# Redesigning a minibinder for V-type ATP synthase subunit F

The target is V-type ATP synthase subunit F from unclassified Candidatus Bathyarchaeota.

Target sequence: MLKAYVIGNKDLVLSFKLIGIPGLSVSNKEEALIALNRIIETKEAEMIFISEDLSTLIENELDAVRLKNTGFLIVEVPGRSEVKGELPSVQKLIQKILKVRV

Starting binder: MIEFEKDGILVRIWIDDDGKIAARLEPTPENEDPELVRELSEKLNRALEILNEQIPPERREYGLYLAALPAAFAIEQFKKAKEANQ

The two are predicted to dock like this:
């Protein structure tokens, strides 16, 4: 079946995991590339959420994936609000949800 | 329900009667392009299908906020494509 994965720092990955989206925790460009290639090679994901910071570091590699895999969705997770009228960032919303549960 | 506007497209996201994440895109006077709205809706529906399958029912209220990301990203992708077709 179709799956979504997240690539990001430890806090982002944990937040997504609590919602039901598994991920690969990475801290630098090299690890991000390894995680991306793993997900592509396994062919178990159809959508990847990736933090904006990491997306910037591996922009060329992400563009190559988009060109080769037109059915594969890459969604960037902004570090601040880029969505009008609702939310400053998804990370802040996920953190708010986690606090309510704890 | 979450509601926001990006690049002249109004986005509404909610939890439907079956407990699933649902969304609707609507044009605004700023960007009246029905074909664009249809194409964006198709991409968003696919992302929602993935989220509804993967997020367990008891967590879908939290997933409602997550669905805003594929909606905003789809709109941004079409904006970039239009700029490239000078």
């Amino acid at each position: 079946m179709l799956k979504a994965y997240v690539i990001g720092n430890k806090d982002l990955v944990l937040s997504f995991k609590l919602i039901g989206i598994p991920g690969l925790s990475v801290s630098n460009k090299e690890e991000a590339l390894i995680a991306l290639n793993r997900i592509i090679e396994t062919k178990e994901a159809e959508m990847i959420f990736i933090s904006e910071d990491l997306s910037t570091l591996i922009e060329n590699e992400l563009d190559a994936v988009r060109l080769k895999n037109t059915g594969f969705l890459i969604v960037e997770v902004p570090g601040r609000s880029e969505v009008k009228g609702e939310l400053p960032s998804v990370q802040k919303l996920i953190q708010k949800i986690l606090k309510v549960r704890v | 329900m979450i509601e926001f506007e990006k690049d002249g497209i109004l986005v509404r996201i909610w939890i439907d009667d079956d407990g699933k994440i649902a969304a609707r895109l609507e044009p605004t006077p700023e960007n009246e392009d029905p074909e664009l709205v249809r194409e964006l809706s198709e991409k968003l529906n696919r992302a929602l299908e993935i989220l509804n399958e993967q997020i367990p029912p008891e967590r879908r209220e939290y997933g409602l906020y997550l669905a805003a990301l594929p909606a905003a990203f789809a709109i941004e992708q079409f904006k970039k494509a239009k700029e490239a077709n000078q």

All structures and binding outcomes here are computed predictions, not measurements.

## 1. Positions 55 and 69

Q: Is the Ile55→Phe/Leu69→Val mutant predicted to improve on the starting binder?

A: No, it is a step backward. Originally, the binder's loop residue Ile55 touches target Ile19, and Leu69, in its second helix, rests against target Val77, Pro78 and Val90. The mutant has no reliable pose. Phenylalanine may be too bulky, or valine too short.

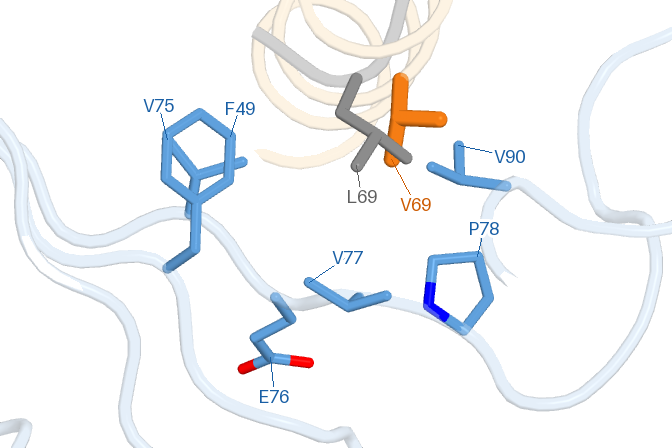
Leu69→Val, overlaid on the earlier pose near target Val77, Pro78 and Val90, with the old side chain gray, the new one orange and target residues blue. Dashes in these pictures mark polar contacts in a single prediction; only those that persist from model to model count as bonds in the text.

## 2. Positions 17 and 73

Q: Does Asp17→Glu/Phe73→Gln loosen the modelled hold on the target?

A: No, the hold becomes firmer, and this mutant becomes the current lead. Binder loop position 17 makes no lasting contact with either side chain. In the second helix, Gln73 gives up phenylalanine's contact with target Ile74, keeps Val75 and Glu76, and hydrogen-bonds to the Glu76 backbone. An amide plausibly suits this strand, though neither swap is tested alone.

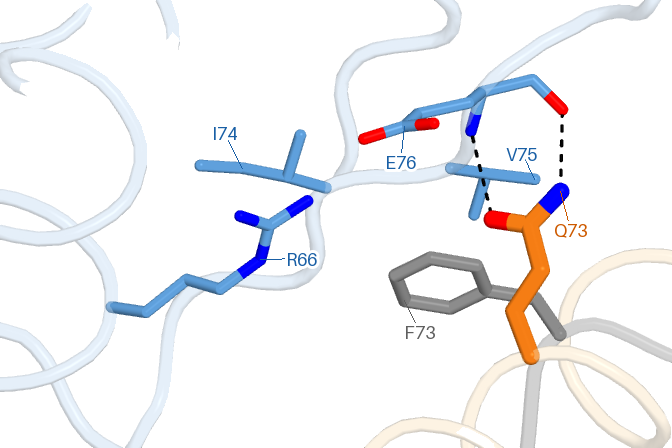
Phe73→Gln beside target Ile74, Val75 and Glu76.

## 3. Positions 46 and 73

Q: Would Arg46→Lys/Gln73→Ile disrupt predicted binding?

A: Yes, severely. In the current lead, first-helix Arg46 forms a salt bridge with target Glu46 and a hydrogen bond to the target's Gly71 backbone. Lysine keeps the charge but has less reach, and isoleucine cannot make Gln73's side-chain hydrogen bond. Either may explain why no dependable pose emerges.

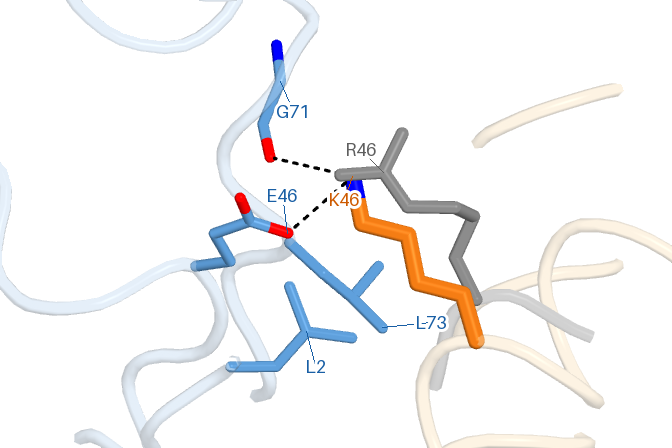
Arg46→Lys near target Glu46 and Gly71.

## 4. Positions 62, 66 and 69

Q: Is Tyr62→Phe/Leu66→Tyr/Leu69→Asp expected to beat the current lead?

A: No, it falls far behind, with no trustworthy pose. Along the binder's second helix, Tyr62 only grazes target Ile97, while Leu66 meets target Phe16 and Ile19, and Leu69 meets target Val75 and Pro78. Putting a large polar ring and a negative charge against these nonpolar residues is probably costly.

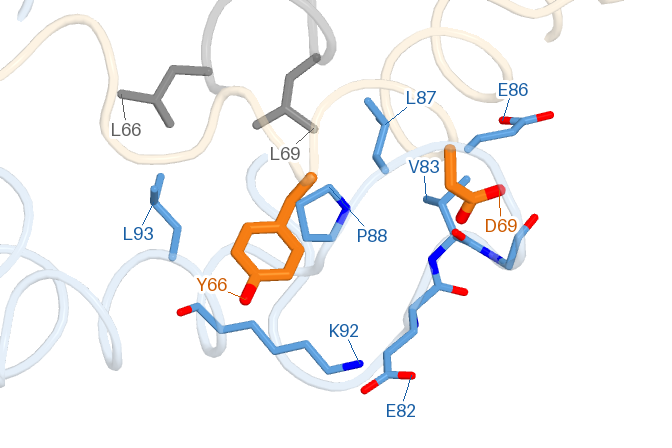
Leu66→Tyr/Leu69→Asp, overlaid on the earlier pose, with target Leu87, Pro88 and Leu93.

## 5. Positions 54 and 73

Q: Does Gln54→Leu/Gln73→Leu weaken the predicted grip?

A: Yes, greatly, and the binder's placement becomes uncertain. First-helix Gln54 lies against target Lys3 and Ala4 and hydrogen-bonds to the Ala4 backbone, much as Gln73 does with target Glu76. Leucine can make neither bond, which may leave those backbone groups without partners.

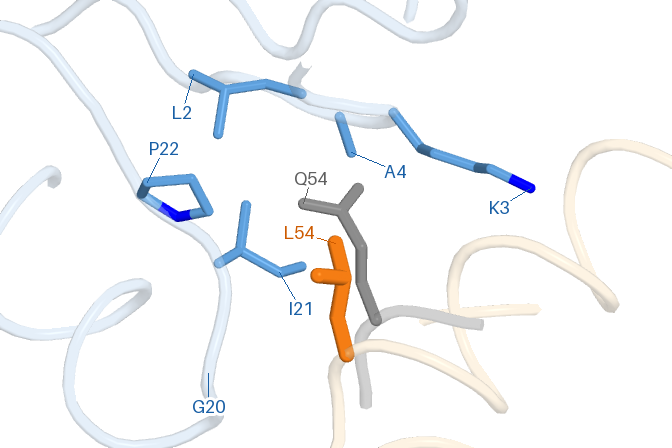
Gln54→Leu near target Lys3 and Ala4.

## 6. Positions 54 and 65

Q: Would Gln54→Glu/Tyr65→Lys disturb binding in the model?

A: Yes, binding suffers. The pose shifts, and Glu54 trades target Ala4 for contact with Leu2 and a hydrogen bond to the Lys3 backbone. In the second helix, Lys65 touches target Ile94 where tyrosine touched Leu93. Binder Leu51 also loses target Phe49. The new charges may fit poorly beside this largely nonpolar surface.

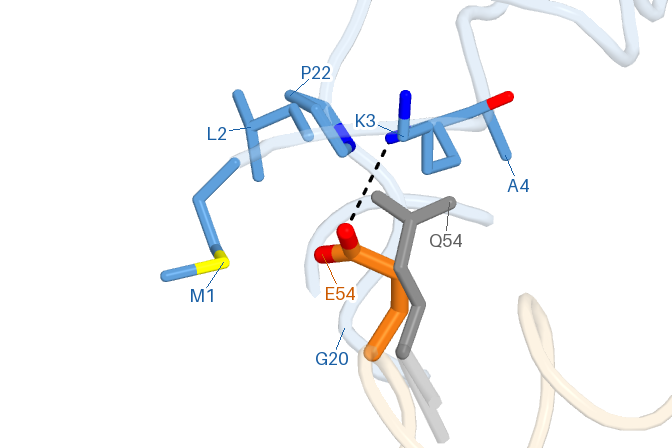
Gln54→Glu near target Leu2, Lys3 and Ala4.

## 7. Positions 62 and 65

Q: Is Tyr62→Leu/Tyr65→Leu a predicted improvement?

A: No, it is roughly equal, so the current lead stays. Binder position 62 goes from brushing target Ile97 to brushing Ile19, and position 65 moves from target Leu93 to Ile94. In this pose, a nonpolar side chain seems sufficient at both sites.

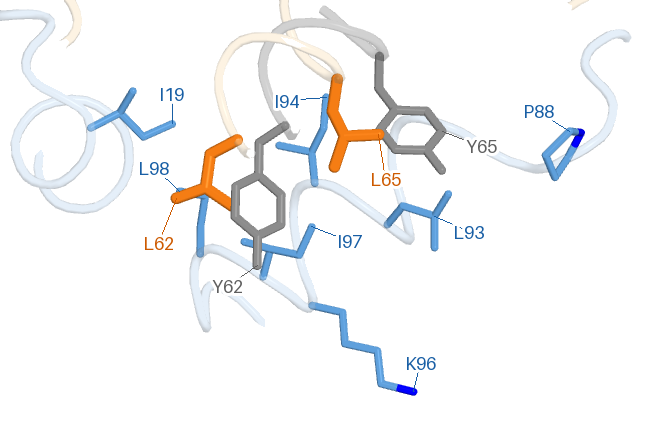
Tyr62→Leu/Tyr65→Leu near target Ile19, Leu93, Ile94 and Ile97.

## 8. Positions 4 and 59

Q: Does Phe4→Met/Arg59→Thr reduce the computed hold?

A: No, the hold is about the same, and neither swap is kept. In the binder's first strand, Phe4 has no lasting contact and Met4 only skims target Leu87. In the second helix, Thr59 preserves arginine's contact with target Ile19 and hydrogen-bonds to that residue's backbone instead of Leu18's, apparently an even exchange.

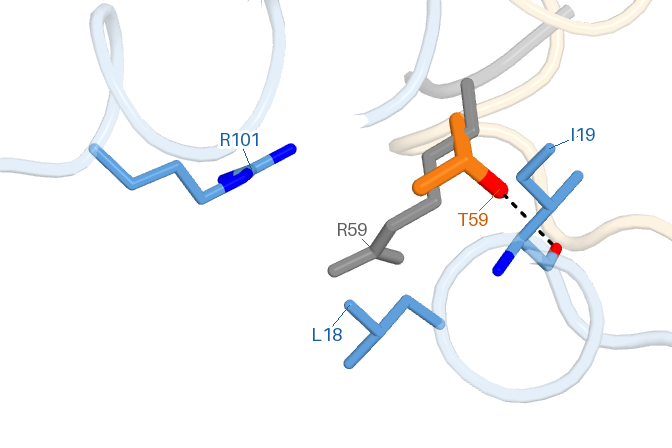
Arg59→Thr near target Leu18 and Ile19.

## 9. Positions 51 and 62

Q: Would Leu51→His/Tyr62→Ala upset predicted binding?

A: Yes, badly, leaving no credible pose. First-helix Leu51 sits against target Met47 and Phe49, a greasy patch likely to disfavor polar histidine. Binder Tyr62 makes little contact here, but removing its ring could also contribute.

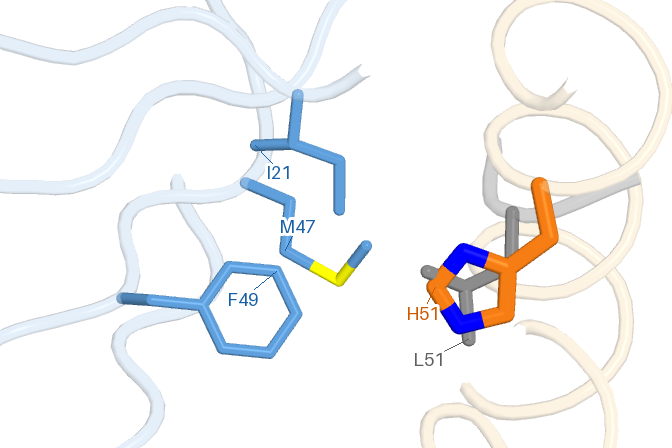
Leu51→His beside target Met47 and Phe49.

## 10. Positions 46 and 69

Q: Is Arg46→Glu/Leu69→Tyr predicted to surpass the current lead?

A: No, it is a large step backward, and the model finds no firm placement. Glutamate replaces the binder's salt-bridge partner for target Glu46 with a like charge. Tyrosine may also overfill the space Leu69 occupies against target Val75 and Pro78.

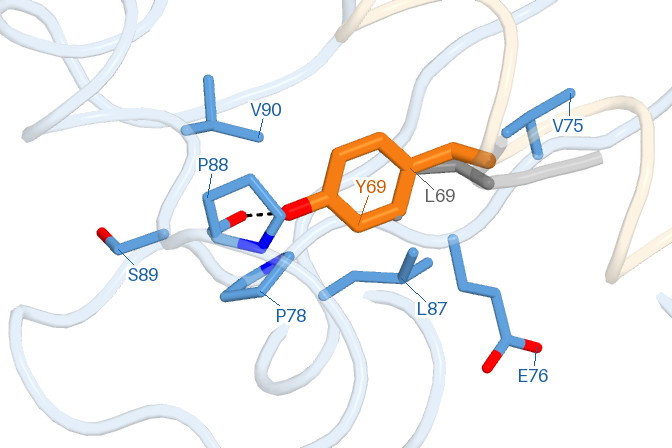
Leu69→Tyr near target Val75 and Pro78.

## 11. Positions 66 and 70

Q: Does Leu66→Val/Pro70→Ala loosen the expected grip?

A: No, it tightens, making this mutant the current lead. Binder Val66 keeps target Phe16 and exchanges Ile19 for Phe49. Ala70 only lightly touches target Leu73 and Val75, whereas proline rested on Val75. Binder Gln54 gains a hydrogen bond to the target's Lys3 backbone. Removing proline may relax the second helix, but the credit cannot be assigned to either swap.

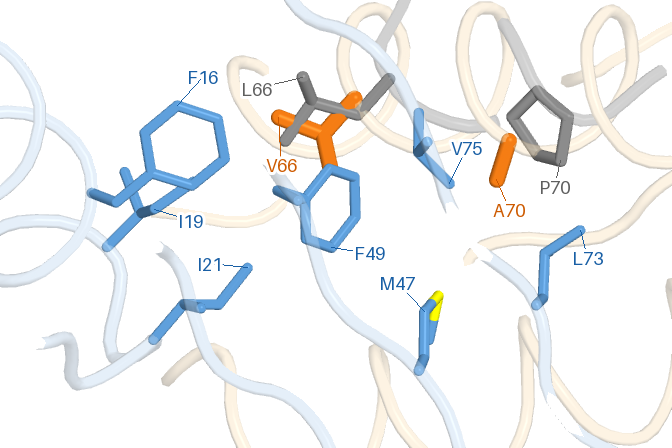
Leu66→Val/Pro70→Ala near target Phe16, Phe49, Leu73 and Val75.

## 12. Positions 65 and 66

Q: Would Tyr65→Val/Val66→Leu disrupt modelled binding?

A: No, binding looks undisturbed, and the current lead stands. Binder Tyr65 now hydrogen-bonds to target Gln91 and touches Ile94 and Val102, while Val65 contacts Leu93 and Ile94. Either residue at binder position 66 meets target Phe16 and Phe49. Nonpolar packing seems to be preserved.

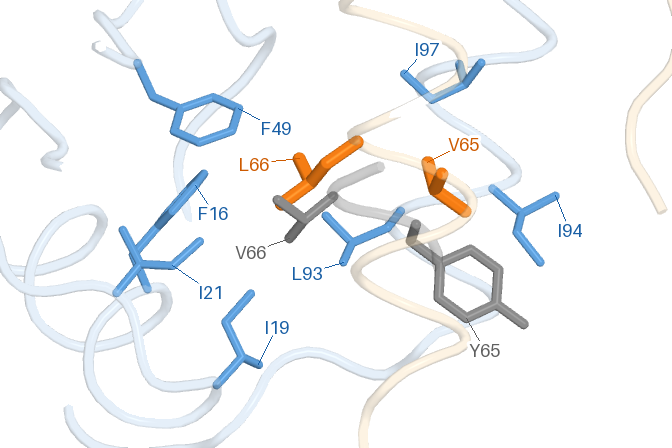
Tyr65→Val/Val66→Leu near target Phe16, Phe49, Leu93 and Ile94.

## 13. Positions 34, 66 and 73

Q: Is Pro34→Leu/Val66→Leu/Gln73→Phe a predicted advance?

A: Yes, a large one, and it becomes the current lead. First-helix position 34 stays clear of the target. The pose shifts: binder Leu66 adds target Leu93, and Phe73 extends beyond glutamine's contact with target Val75 to Glu76, Lys96 and Val100. Binder Phe4 gains target Ile97 and Arg101, and binder Lys6 hydrogen-bonds to the target's Val100 backbone.

This wider engagement of the target's C-terminal helix may explain the gain. Leu66 and Phe73 are both starting residues, so their value probably depends on the other swaps present.

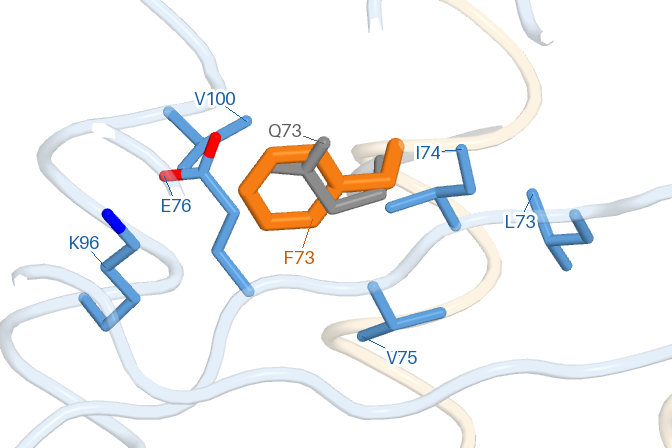
Gln73→Phe among target Val75, Glu76, Lys96 and Val100.

## 14. Positions 59 and 73

Q: Does Arg59→Asn/Phe73→Gln reduce the predicted hold?

A: Yes, the hold is reduced. Binder Asn59 still touches target Ile19. Gln73 hydrogen-bonds to the target's Glu76 backbone but loses Lys96 and Val100, and binder Phe4 and Lys6 lose target Arg101. In this pose, a ring spanning the target's strand and helix seems worth more than the hydrogen bond.

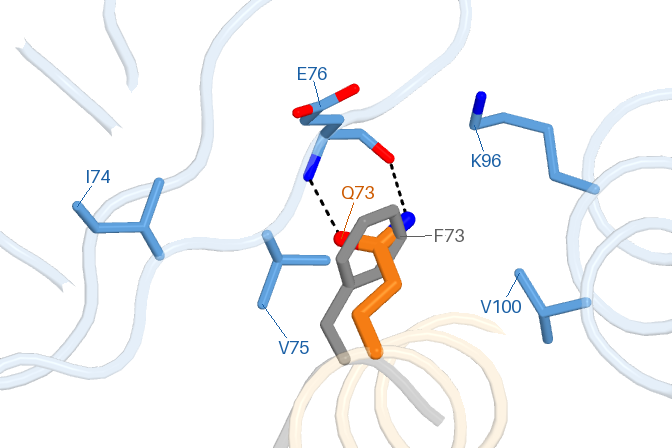
Phe73→Gln near target Glu76, Lys96 and Val100.

## 15. Positions 73 and 77

Q: Would Phe73→Gln/Gln77→Phe harm computed binding?

A: Yes, heavily. Binder Gln73 again loses target Lys96 and Val100. Further along the second helix, Gln77 hydrogen-bonds to the backbones of target Phe72 and Ile74. Phe77 cannot, and simply lies against target Arg66 and Leu67. The pose shifts, and binder Phe4 loses target Ile97 and Arg101. The missing hydrogen bonds probably deepen the loss.

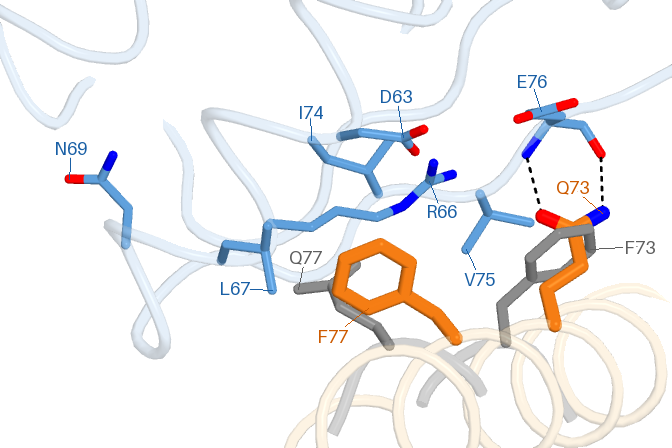
Phe73→Gln/Gln77→Phe near target Arg66, Leu67, Ile74 and Glu76.

## 16. Positions 65, 73 and 77

Q: Is Tyr65→Ile/Phe73→Gln/Gln77→Phe expected to outdo the current lead?

A: No, it is far behind. Binder positions 73 and 77 lose the same contacts as in the previous mutant. Ile65 retains only target Leu93, whereas tyrosine also reaches Val90 and Ile94. The other two swaps already fare poorly together, so isoleucine's own effect is unclear.

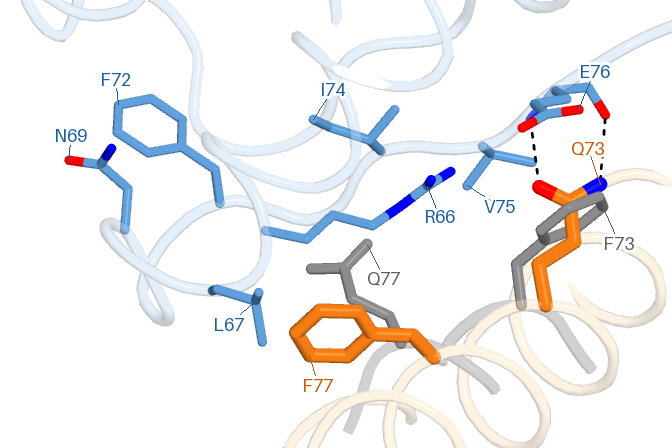
Phe73→Gln/Gln77→Phe with target Arg66, Phe72, Ile74 and Glu76.

## 17. Positions 9 and 44

Q: Does Ile9→Val/Leu44→Ala weaken the modelled grip?

A: No, it is essentially unaffected, and the current lead remains. Neither position, in the binder's second strand and first helix respectively, holds a contact before or after. Binder Lys43 loses its hydrogen bond to the target's Thr70 backbone, apparently at little cost.

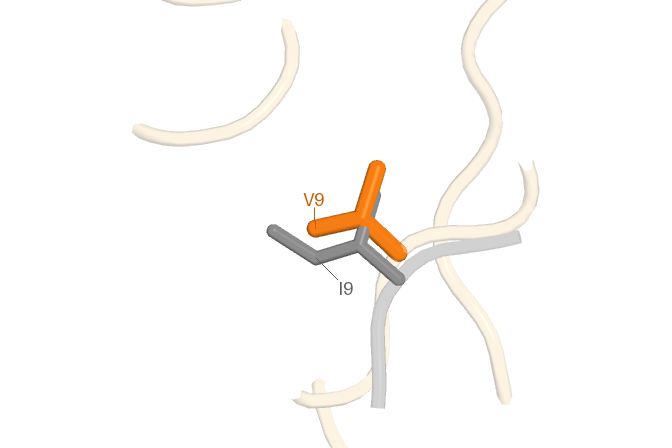
Ile9→Val, with no target residue near enough to show.

## 18. Positions 55, 65 and 70

Q: Would Ile55→Val/Tyr65→Leu/Ala70→Thr disrupt predicted binding?

A: Yes, strongly. Binder position 55 moves from target Ile21 to Ile19, and Leu65 keeps target Val90 but loses Leu93 and Ile94. Thr70 presses on target Met47 and Val75, which alanine only brushes. Crowding by a polar, branched side chain or reduced helix contact could be responsible. Leu65 is tolerated in mutant 7, so it is not harmful in every setting.

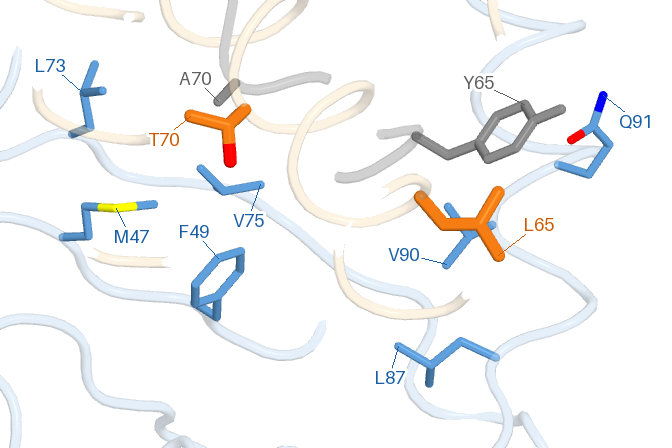
Tyr65→Leu/Ala70→Thr near target Met47, Val75 and Val90.

## What this target wants

The best design is mutant 13, predicted to bind far better than the start and with a confidently modelled interface. Its net swaps are Asp17→Glu/Pro34→Leu/Pro70→Ala.

Final binder: MIEFEKDGILVRIWIDEDGKIAARLEPTPENEDLELVRELSEKLNRALEILNEQIPPERREYGLYLAALAAAFAIEQFKKAKEANQ

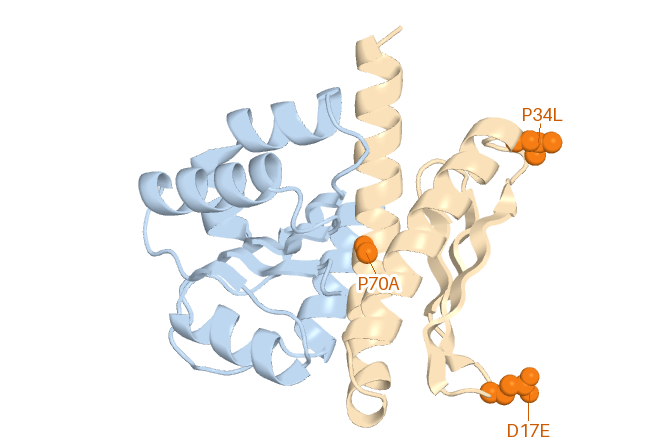
The final complex, with the target pale blue, the binder pale orange and side chains that differ from the start as orange spheres.

The predictions favor a nonpolar center. Binder Leu51 and Leu66 cover target Met47, Phe49 and Phe16, while Leu69 meets target Val75, Val77 and Ile97. Small alanine suits binder position 70, where it replaces a mid-helix proline.

They also favor engaging the target's C-terminal helix, here through binder Phe4, Tyr62, Tyr65 and Phe73. Positions 62 and 65 accept some aliphatic replacements in earlier poses, and whether position 73 prefers a ring or an amide appears to depend on the pose.

Around that center, the models favor polar anchors: binder Arg46 paired with target Glu46, and Gln54 and Gln77 hydrogen-bonded to target backbone.

Since swaps come in groups, the warnings are inferences. The predictions argue against replacing those anchors, placing polar or charged groups at binder positions 51, 66 and 69, or departing from leucine's size at 69.